# Antibody Fv design against a SWIM-type domain-containing protein

The target was a SWIM-type domain-containing protein from Thermoprotei.

Target sequence: MPRSALTHAMSEARHNREAMNRIISKAAWLILDGRVIRISDIMYYVMGRKNRHIVRVDGGKLVCTCEGFKERGICSHVVAVSTVMWLSSGYEYLDEWVRARVERELKLLGRQPIR

Starting Fv, with heavy (HC) and light (LC) chains each numbered sequentially: VH: EVQLVESGGGLVQPGGSLRLSCAASGFTFSKFDMNWVRQAPGKGLEWVGEITSEIGDLTTHYAESVKGRFTISRDDSKNSLYLQMNSLKTEDTAVYYCAREYDVGPGGGSPTYLMDPWGQGTTVTVSS VL: DIVMTQTPLSLSVTPGQPASISCKSSQSLTENLGFSSLNWVLQKPGQSPQRLIYEASFRDSGVPDRFSGSGSGTDFTLKISRVEAEDVGVYYCMQDGKYWTFGQGTKLEIK

Backbone model:
Amino acid sequence: MPRSALTHAMSEARHNREAMNRIISKAAWLILDGRVIRISDIMYYVMGRKNRHIVRVDGGKLVCTCEGFKERGICSHVVAVSTVMWLSSGYEYLDEWVRARVERELKLLGRQPIR
Amino acid sequence: EVQLVESGGGLVQPGGSLRLSCAASGFTFSKFDMNWVRQAPGKGLEWVGEITSEIGDLTTHYAESVKGRFTISRDDSKNSLYLQMNSLKTEDTAVYYCAREYDVGPGGGSPTYLMDPWGQGTTVTVSS
Amino acid sequence: DIVMTQTPLSLSVTPGQPASISCKSSQSLTENLGFSSLNWVLQKPGQSPQRLIYEASFRDSGVPDRFSGSGSGTDFTLKISRVEAEDVGVYYCMQDGKYWTFGQGTKLEIK
């Protein structure tokens, strides 16, 4: 399970609860608004508001082309893609507490088809 | 049909204040970042500032010429965008437009993307 | 901080003849996936601005196909294949990749 790549970044984000909550909320929004597009088992296309991003599996971990990921090792795009991969295939790239929070957010906002 | 209607313009003295409003209809206002643009008489278009949607954290950014004097806000429950203008100068005399930000997401190909209108504008005159 | 420079600033064209407007940006407007945050906006006399072209080359709905946009990176062009009387007004290029920046405008007139 390629969890360890995100564990450090998620530990850092835990010290800033507001920042992590915003990442989770944005990830849920990306999923529900149909902005996460599967290209392959290892590559996803994510449409932000103003920019488009590639999220891919690289060396057993999720990476994103966005500046936020380059700076912090985590972003709403990888959280969204990891959630979609978990829901569709059972692959888990997130800490369980992050996954649980995203799933809770999706339930509160209503579920949209991931495809 | 997407519509944006500006209001609140008028004549004001230098140093005064004025609050502009922009009423939106025909689209899900809360999903979009919004901009203010102005045009001085006989001049070109000048960007004034933006406010992002709630998912963009409601952040604001301003042109240097208005920073510290103008404040952009929005009320998604009223589909309304606002521009509070303080410490007005004669060079702030212009027609003020509100405009919707283009979204690159899947809604970009929807019927609401067929036209991305600007409002009619509201005139602000700063003069003694 | 992105500066947009239009040339020419004024055009006088005989109806039926082509017109071309250049827009240069101080920074690339083209992202890694090849999309360009460059728009063309027309303001007809006495009217509000209206978007003609978005993402450098896509016509907005209702825009006649005699209008075309092209370019990438820092160099962009708006072409009108055959100018008509209704095309008079001021044309602006505008970047929307990092906030908004307008060019100076190009005034199109009919001879």
């Amino acid at each position: 399970m390629p969890r360890s790549a995100l564990t450090h970044a998620m530990s850092e984000a835990r010290h800033n609860r507001e920042a992590m909550n915003r990442i989770i909320s944005k990830a849920a929004w990306l999923i529900l608004d149909g902005r996460v597009i599967r290209i392959s088992d290892i590559m996803y296309y994510v449409m932000g508001r103003k920019n488009r991003h590639i999220v891919r599996v690289d060396g057993g971990k999720l990476v994103c082309t966005c500046e936020g990921f380059k700076e912090r090792g985590i972003c709403s795009h990888v959280v969204a893609v990891s959630t979609v991969m978990w829901l569709s295939s059972g692959y888990e790239y997130l800490d369980e507490w992050v996954r649980a929070r995203v799933e809770r957010e999706l339930k509160l906002l209503g579920r949209q088809p991931i495809r | 049909e997407v519509q944006l209607v500006e209001s609140g313009g008028g004549l004001v003295q230098p140093g005064g204040s004025l609050r502009l409003s922009c009423a939106a209809s025909g689209f899900t206002f809360s999903k979009f970042d919004m901009n203010w643009v102005r045009q001085a008489p006989g001049k070109g278009l000048e960007w004034v500032g933006e406010i992002t949607s709630e998912i963009g954290d409601l952040t604001t950014h301003y042109a240097e010429s208005v920073k510290g004097r103008f404040t952009i806000s929005r009320d998604d429950s009223k589909n309304s965008l606002y521009l509070q203008m303080n410490s007005l100068k004669t060079e702030d005399t212009a027609v003020y437009y509100c405009a919707r930000e283009y979204d690159v997401g899947p809604g970009g190909g929807s019927p609401t993307y067929l036209m991305d209108p600007w409002g009619q504008g509201t005139t602000v005159t700063v003069s003694s | 901080d992105i500066v947009m420079t239009q040339t020419p600033l004024s055009l006088s064209v005989t109806p039926g003849q082509p017109a071309s407007i250049s827009c240069k940006s101080s920074q690339s407007l083209t992202e890694n996936l090849g999309f360009s945050s460059l728009n063309w906006v027309l303001q007809k006399p006495g009217q509000s601005p209206q978007r003609l072209i978005y993402e450098a080359s896509f016509r907005d709905s209702g825009v006649p196909d005699r209008f075309s946009g092209s370019g990438s990176g820092t160099d962009f062009t708006l072409k009108i294949s055959r100018v008509e009387a209704e095309d008079v007004g001021v044309y602006y290029c505008m970047q929307d990749g990092k906030y908004w920046t307008f060019g100076q405008g190009t005034k199109l007139e009919i001879k």

All structures and binding effects were predicted from modelled interfaces, not measured.

## Step 1: HC Y102F + HC V104Y

As for HC Y102F + HC V104Y, the binder ended up with about the same predicted affinity, so the start remained the working design. In CDR-H3, position 102 stayed marginal. HC Y104 kept valine's backbone hydrogen bond to target R49 and packing against K50, but traded packing on N51 and R52 for a backbone hydrogen bond to R52. Gains and losses may have cancelled.

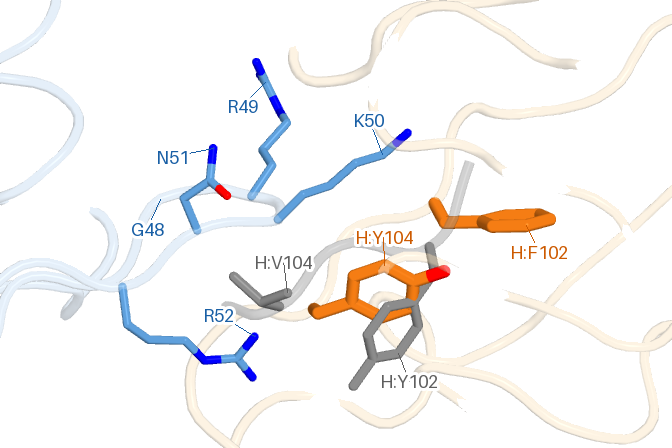
HC Y102F + HC V104Y near target R49, K50 and R52, with old side chains gray, new ones orange and target residues blue. In every panel, a dashed line is a polar contact in that particular model; the text follows the consensus of the predictions, so the two can differ.

## Step 2: HC E50T + HC I55Y

With HC E50T + HC I55Y, predicted binding went down sharply. In CDR-H2, HC E50 had grazed target K50, while HC I55 lay against target K26, W29 and R49. The variant could not be placed reliably, leaving the cause unclear, and was dropped.

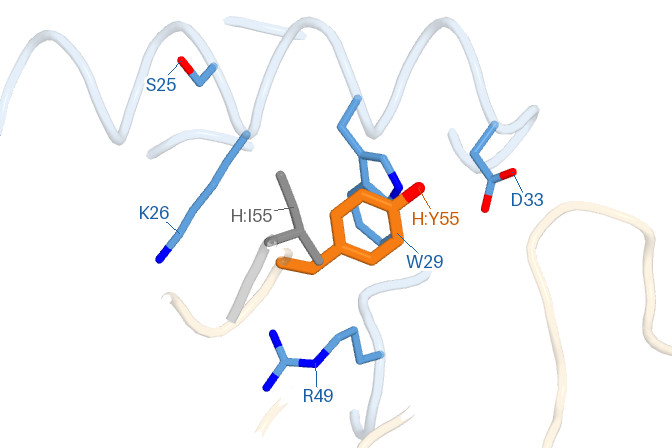
HC I55Y overlaid on the earlier pose, near target K26, W29 and R49.

## Step 3: HC G107P

Once HC G107P was in place, the binder was predicted to bind far more loosely. This CDR-H3 glycine had no lasting target contact, and the variant found no convincing binding position. Proline restricts the backbone, which may have disturbed this version of the loop. Glycine stayed.

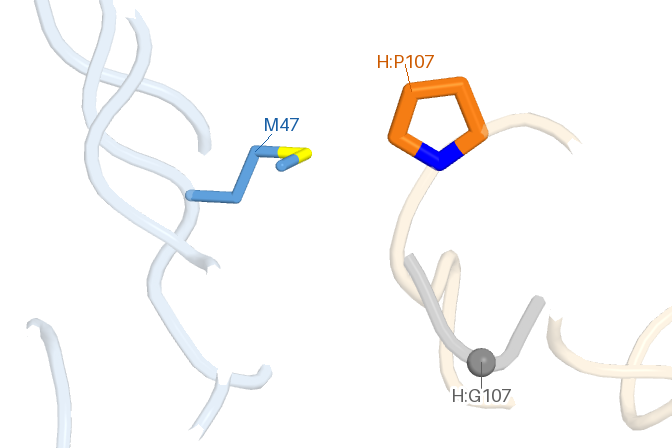
HC G107P overlaid on the earlier pose, near target M47.

## Step 4: HC I55W + HC G105Q

The HC I55W + HC G105Q changes seemed to do little to predicted binding and were not kept. HC W55 retained packing on target K26 and W29, lost it on R49 and hydrogen-bonded to S25. HC position 105 remained peripheral. Lost salt bridges to target K26, D33 and R49 may have offset new contacts elsewhere.

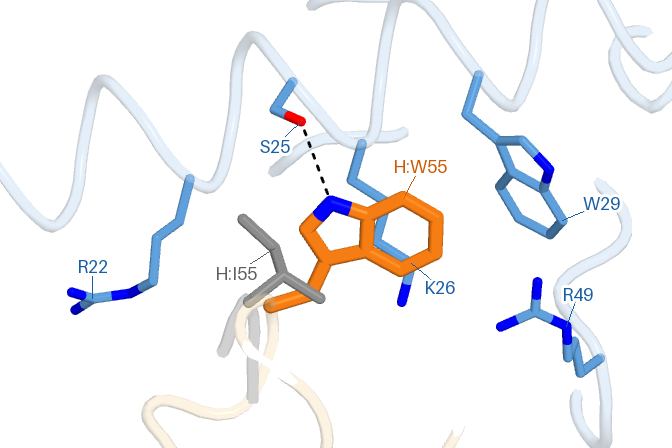
HC I55W near target S25, K26 and W29, with the old binder superimposed.

## Step 5: HC P106Y + LC D96Y

As for HC P106Y + LC D96Y, modelled binding ended up far worse. HC P106 had rested on target R35 and M47, and LC D96, in CDR-L3, had brushed target K50. Either tyrosine might have been too bulky, but there was no dependable complex to inspect. Both were discarded.

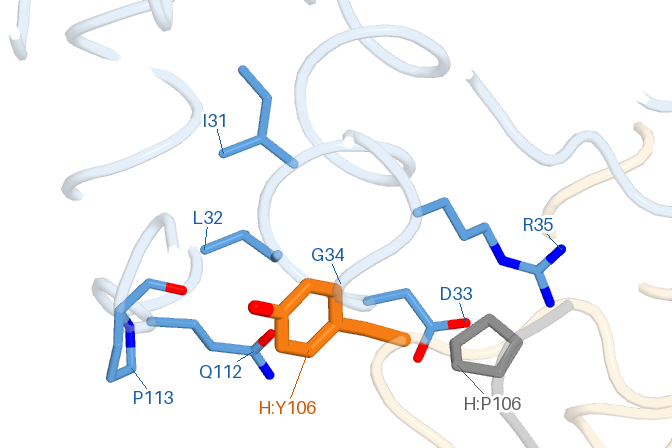
HC P106Y overlaid on the earlier pose, near target D33, G34 and R35.

## Step 6: HC V104I

With HC V104I, predicted binding went up, giving a new working design. Isoleucine preserved the backbone hydrogen bond to target R49 and packing on K50, N51 and R52, while adding packing on M47 and R49. The extra carbon probably filled the space better, outweighing a lost salt bridge to target K26 and lost packing on R35.

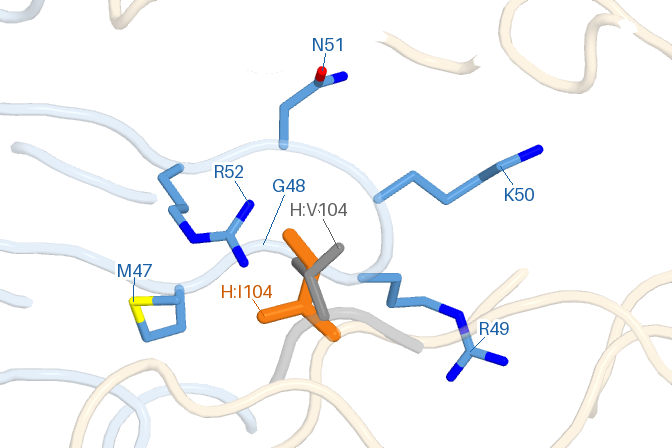
HC V104I beside target M47 through R52.

## Step 7: HC T28Q + HC D103E

Once HC T28Q + HC D103E were introduced, the binder was expected to bind much more loosely, and neither was kept. HC T28 had no persistent contact, whereas HC D103 formed a salt bridge with target R35 and leaned on R49. Lengthening that acid was the likelier cause, though it was not tested alone and the variant's placement was uncertain.

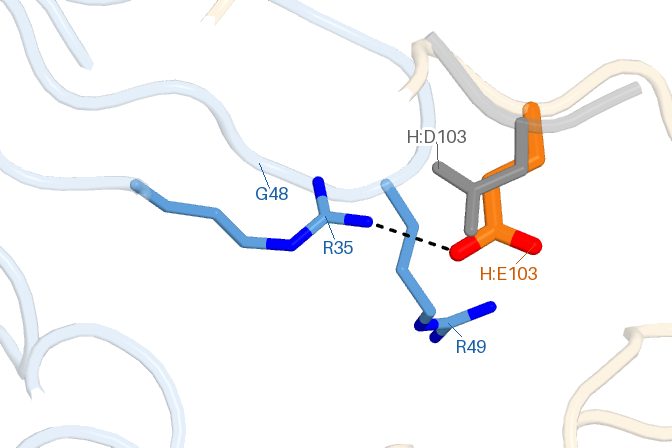
HC D103E near target R35, G48 and R49.

## Step 8: HC D116M + LC N32S

The HC D116M + LC N32S changes seemed to help predicted binding, and both joined the working design. HC position 116 made no stable contact before or after. In CDR-L1, serine gave up asparagine's hydrogen bond to the target T65 backbone. The binder shifted, and target K50 gained packing from HC Y102 and a salt bridge from LC D96. The benefit was probably indirect and could not be assigned to either change.

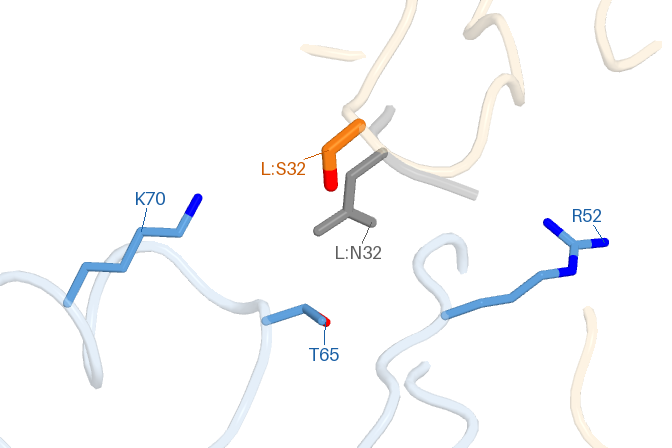
LC N32S near target R52, T65 and K70.

## Step 9: HC E101D + HC G107P

As for HC E101D + HC G107P, predicted binding ended up better, and both were carried forward. The shorter acid kept its salt bridge and packing with target K50. Proline added nonpolar contact with target I37 and M47, while HC I104 lost packing on N51. Since the same proline had fared badly in step 3, its effect apparently depended on HC D101 or the intervening changes.

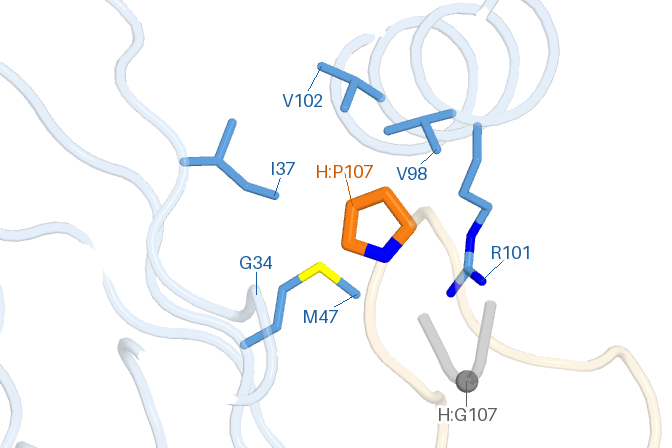
HC G107P near target I37 and M47, with the old binder superimposed.

## Step 10: HC G56D

With HC G56D, computed binding stayed put, as did the working design. Aspartate formed salt bridges with target K26 and R49 where glycine had no regular contact, but neighbouring HC D57 lost packing on target R22. The cost of stripping water from the charges may have absorbed the gain.

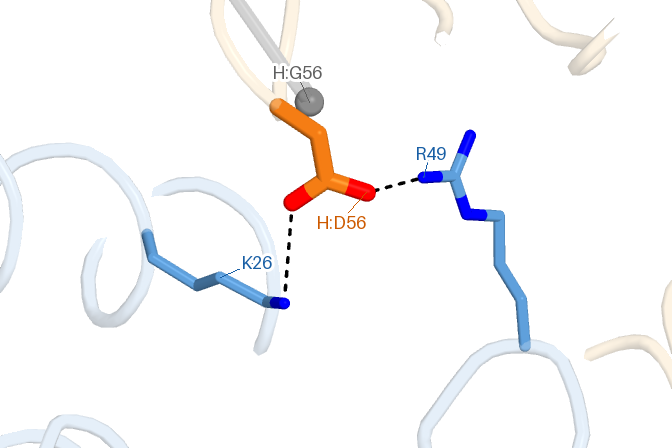
HC G56D near target K26 and R49.

## Step 11: HC D101W

Once HC D101W was made, the binder was predicted to hold the target far more loosely. Aspartate had paired with target K50, and the variant yielded no trustworthy complex. A large neutral ring probably could not replace that small acid, which was retained.

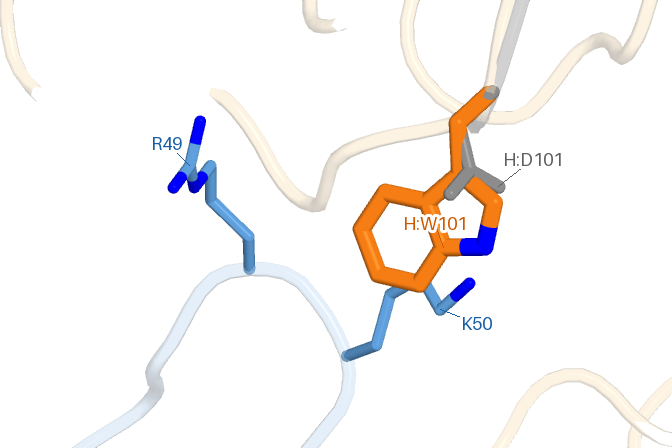
HC D101W overlaid on the earlier pose, near target R49 and K50.

## Step 12: HC I104Q + LC G34K

The HC I104Q + LC G34K changes seemed to hurt modelled binding and were dropped. Glutamine added hydrogen bonds to target R52 and the backbone of G48 and N51, but HC positions 104 and 101 both lost packing on target K50. LC position 34 stayed unengaged. Lost packing, or added positive charge against a basic site, could have been responsible.

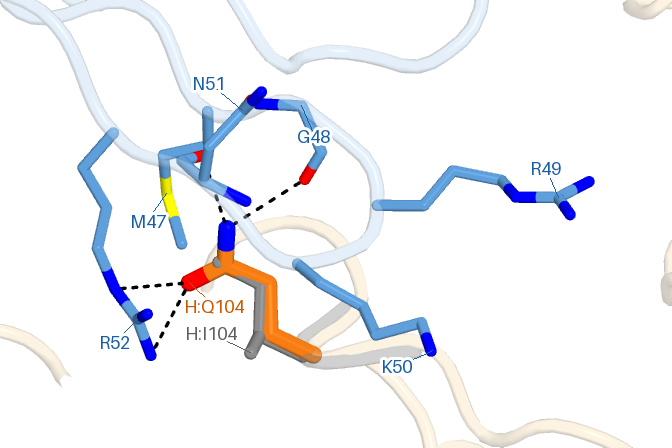
HC I104Q beside target M47 through R52.

## Step 13: HC S53D + HC I104D

As for HC S53D + HC I104D, predicted binding ended up much worse, and neither was retained. HC S53 had hydrogen-bonded to target R49, and HC I104 had nestled against target M47, R49, K50 and R52. No reliable arrangement emerged, but burying a charge in place of isoleucine was plausibly costly.

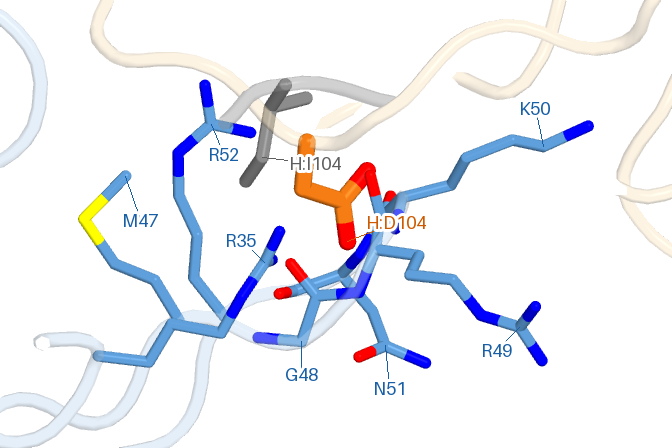
HC I104D overlaid on the earlier pose, beside target M47 through R52.

## Step 14: HC D33Y

With HC D33Y, computed binding went down steeply. This CDR-H1 aspartate had formed a salt bridge with target R49, while tyrosine found no steady partner. The binder moved, and LC D96 lost its backbone hydrogen bond to target K50. The acid, which was kept, probably helped position the binder.

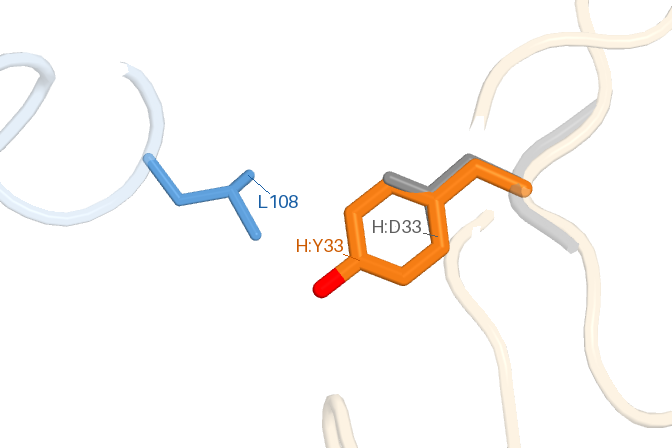
HC D33Y with target L108 and the old binder superimposed.

## Step 15: HC K31W

Once HC K31W was in place, the binder was expected to bind more loosely, so lysine stayed. It had only skimmed target R49, whereas tryptophan packed against target W29 and D33 and made a backbone hydrogen bond to R49. That arginine's salt bridge switched from HC D33 to HC D103, and HC D101 lost packing on target K50. These disturbances apparently outweighed the added contact.

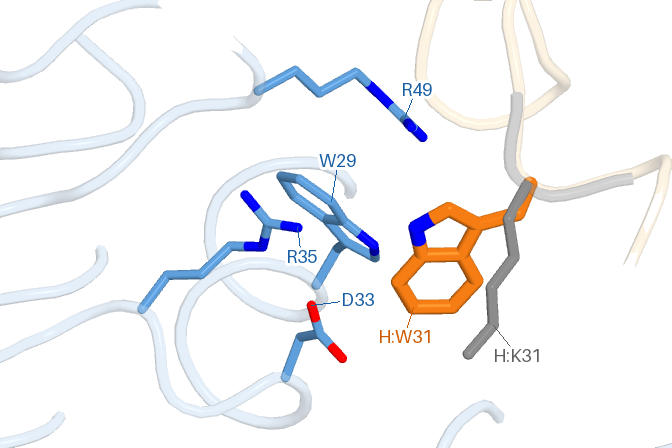
HC K31W near target W29, D33 and R49.

## Step 16: HC D57E + LC F35D

The HC D57E + LC F35D changes seemed to hurt predicted binding and were set aside. HC E57 still lay against target R22 but lost the salt bridge. LC D35 replaced aromatic packing on target R52 with a salt bridge, and contacts with K50 thinned. Either change could have caused the decline.

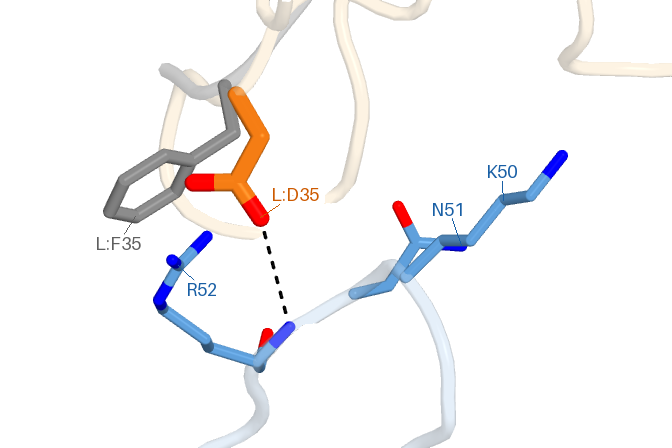
LC F35D near target K50, N51 and R52, with the old binder superimposed.

## Step 17: HC I55Y + LC F35L

As for HC I55Y + LC F35L, modelled binding ended up worse, leaving the working design unchanged. HC position 55 still met target W29, and LC position 35 still met target R52. Apart from HC D57 losing packing on target R22, the contacts offered little explanation.

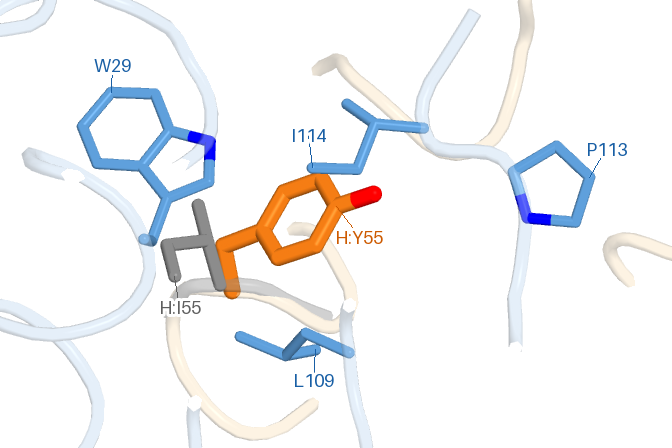
HC I55Y near target W29, with the old binder superimposed.

## Final design

The best design came from step 9 and carried HC E101D + HC V104I + HC G107P + HC D116M + LC N32S. It was predicted to bind far better than the start, with moderate confidence in its interface.

Final sequence: VH: EVQLVESGGGLVQPGGSLRLSCAASGFTFSKFDMNWVRQAPGKGLEWVGEITSEIGDLTTHYAESVKGRFTISRDDSKNSLYLQMNSLKTEDTAVYYCARDYDIGPPGGSPTYLMMPWGQGTTVTVSS VL: DIVMTQTPLSLSVTPGQPASISCKSSQSLTESLGFSSLNWVLQKPGQSPQRLIYEASFRDSGVPDRFSGSGSGTDFTLKISRVEAEDVGVYYCMQDGKYWTFGQGTKLEIK

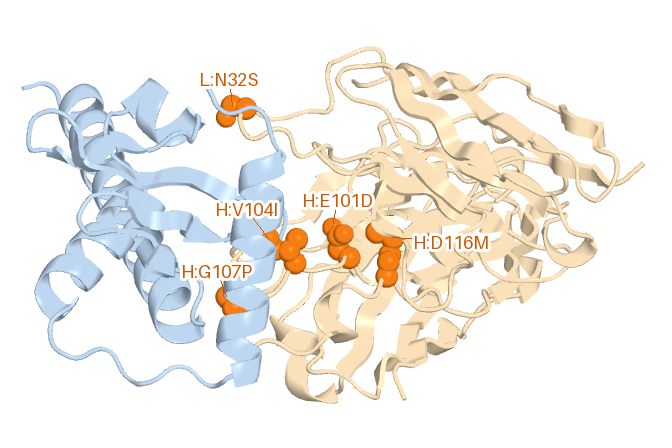
The final complex, with the target pale blue, the binder pale orange and changed side chains as orange spheres.

## What the target wanted

The predictions favored well-placed acids around the target's basic residues: HC D33 for R49, HC D101 and LC D96 for K50, HC D103 for R35, HC D57 for R22, and LC E55 for R52.

Between these, they favored close nonpolar packing. Isoleucine did best at HC 104, lying along target M47 to R52 with a backbone hydrogen bond to R49. HC P106 met target R35, and HC P107 covered target I37 and M47, though it was tolerated only in the later sequence. HC I55 rested on target W29, and LC L33 and F35 on target R52.

The predictions argued against aromatic replacements for HC D33 or D101, and tryptophan at HC 31. Paired changes cautioned, less firmly, against lengthening HC D57 or D103, putting glutamine or aspartate at HC 104, and replacing HC P106 or LC F35. Extra salt bridges or hydrogen bonds did not by themselves ensure stronger predicted binding.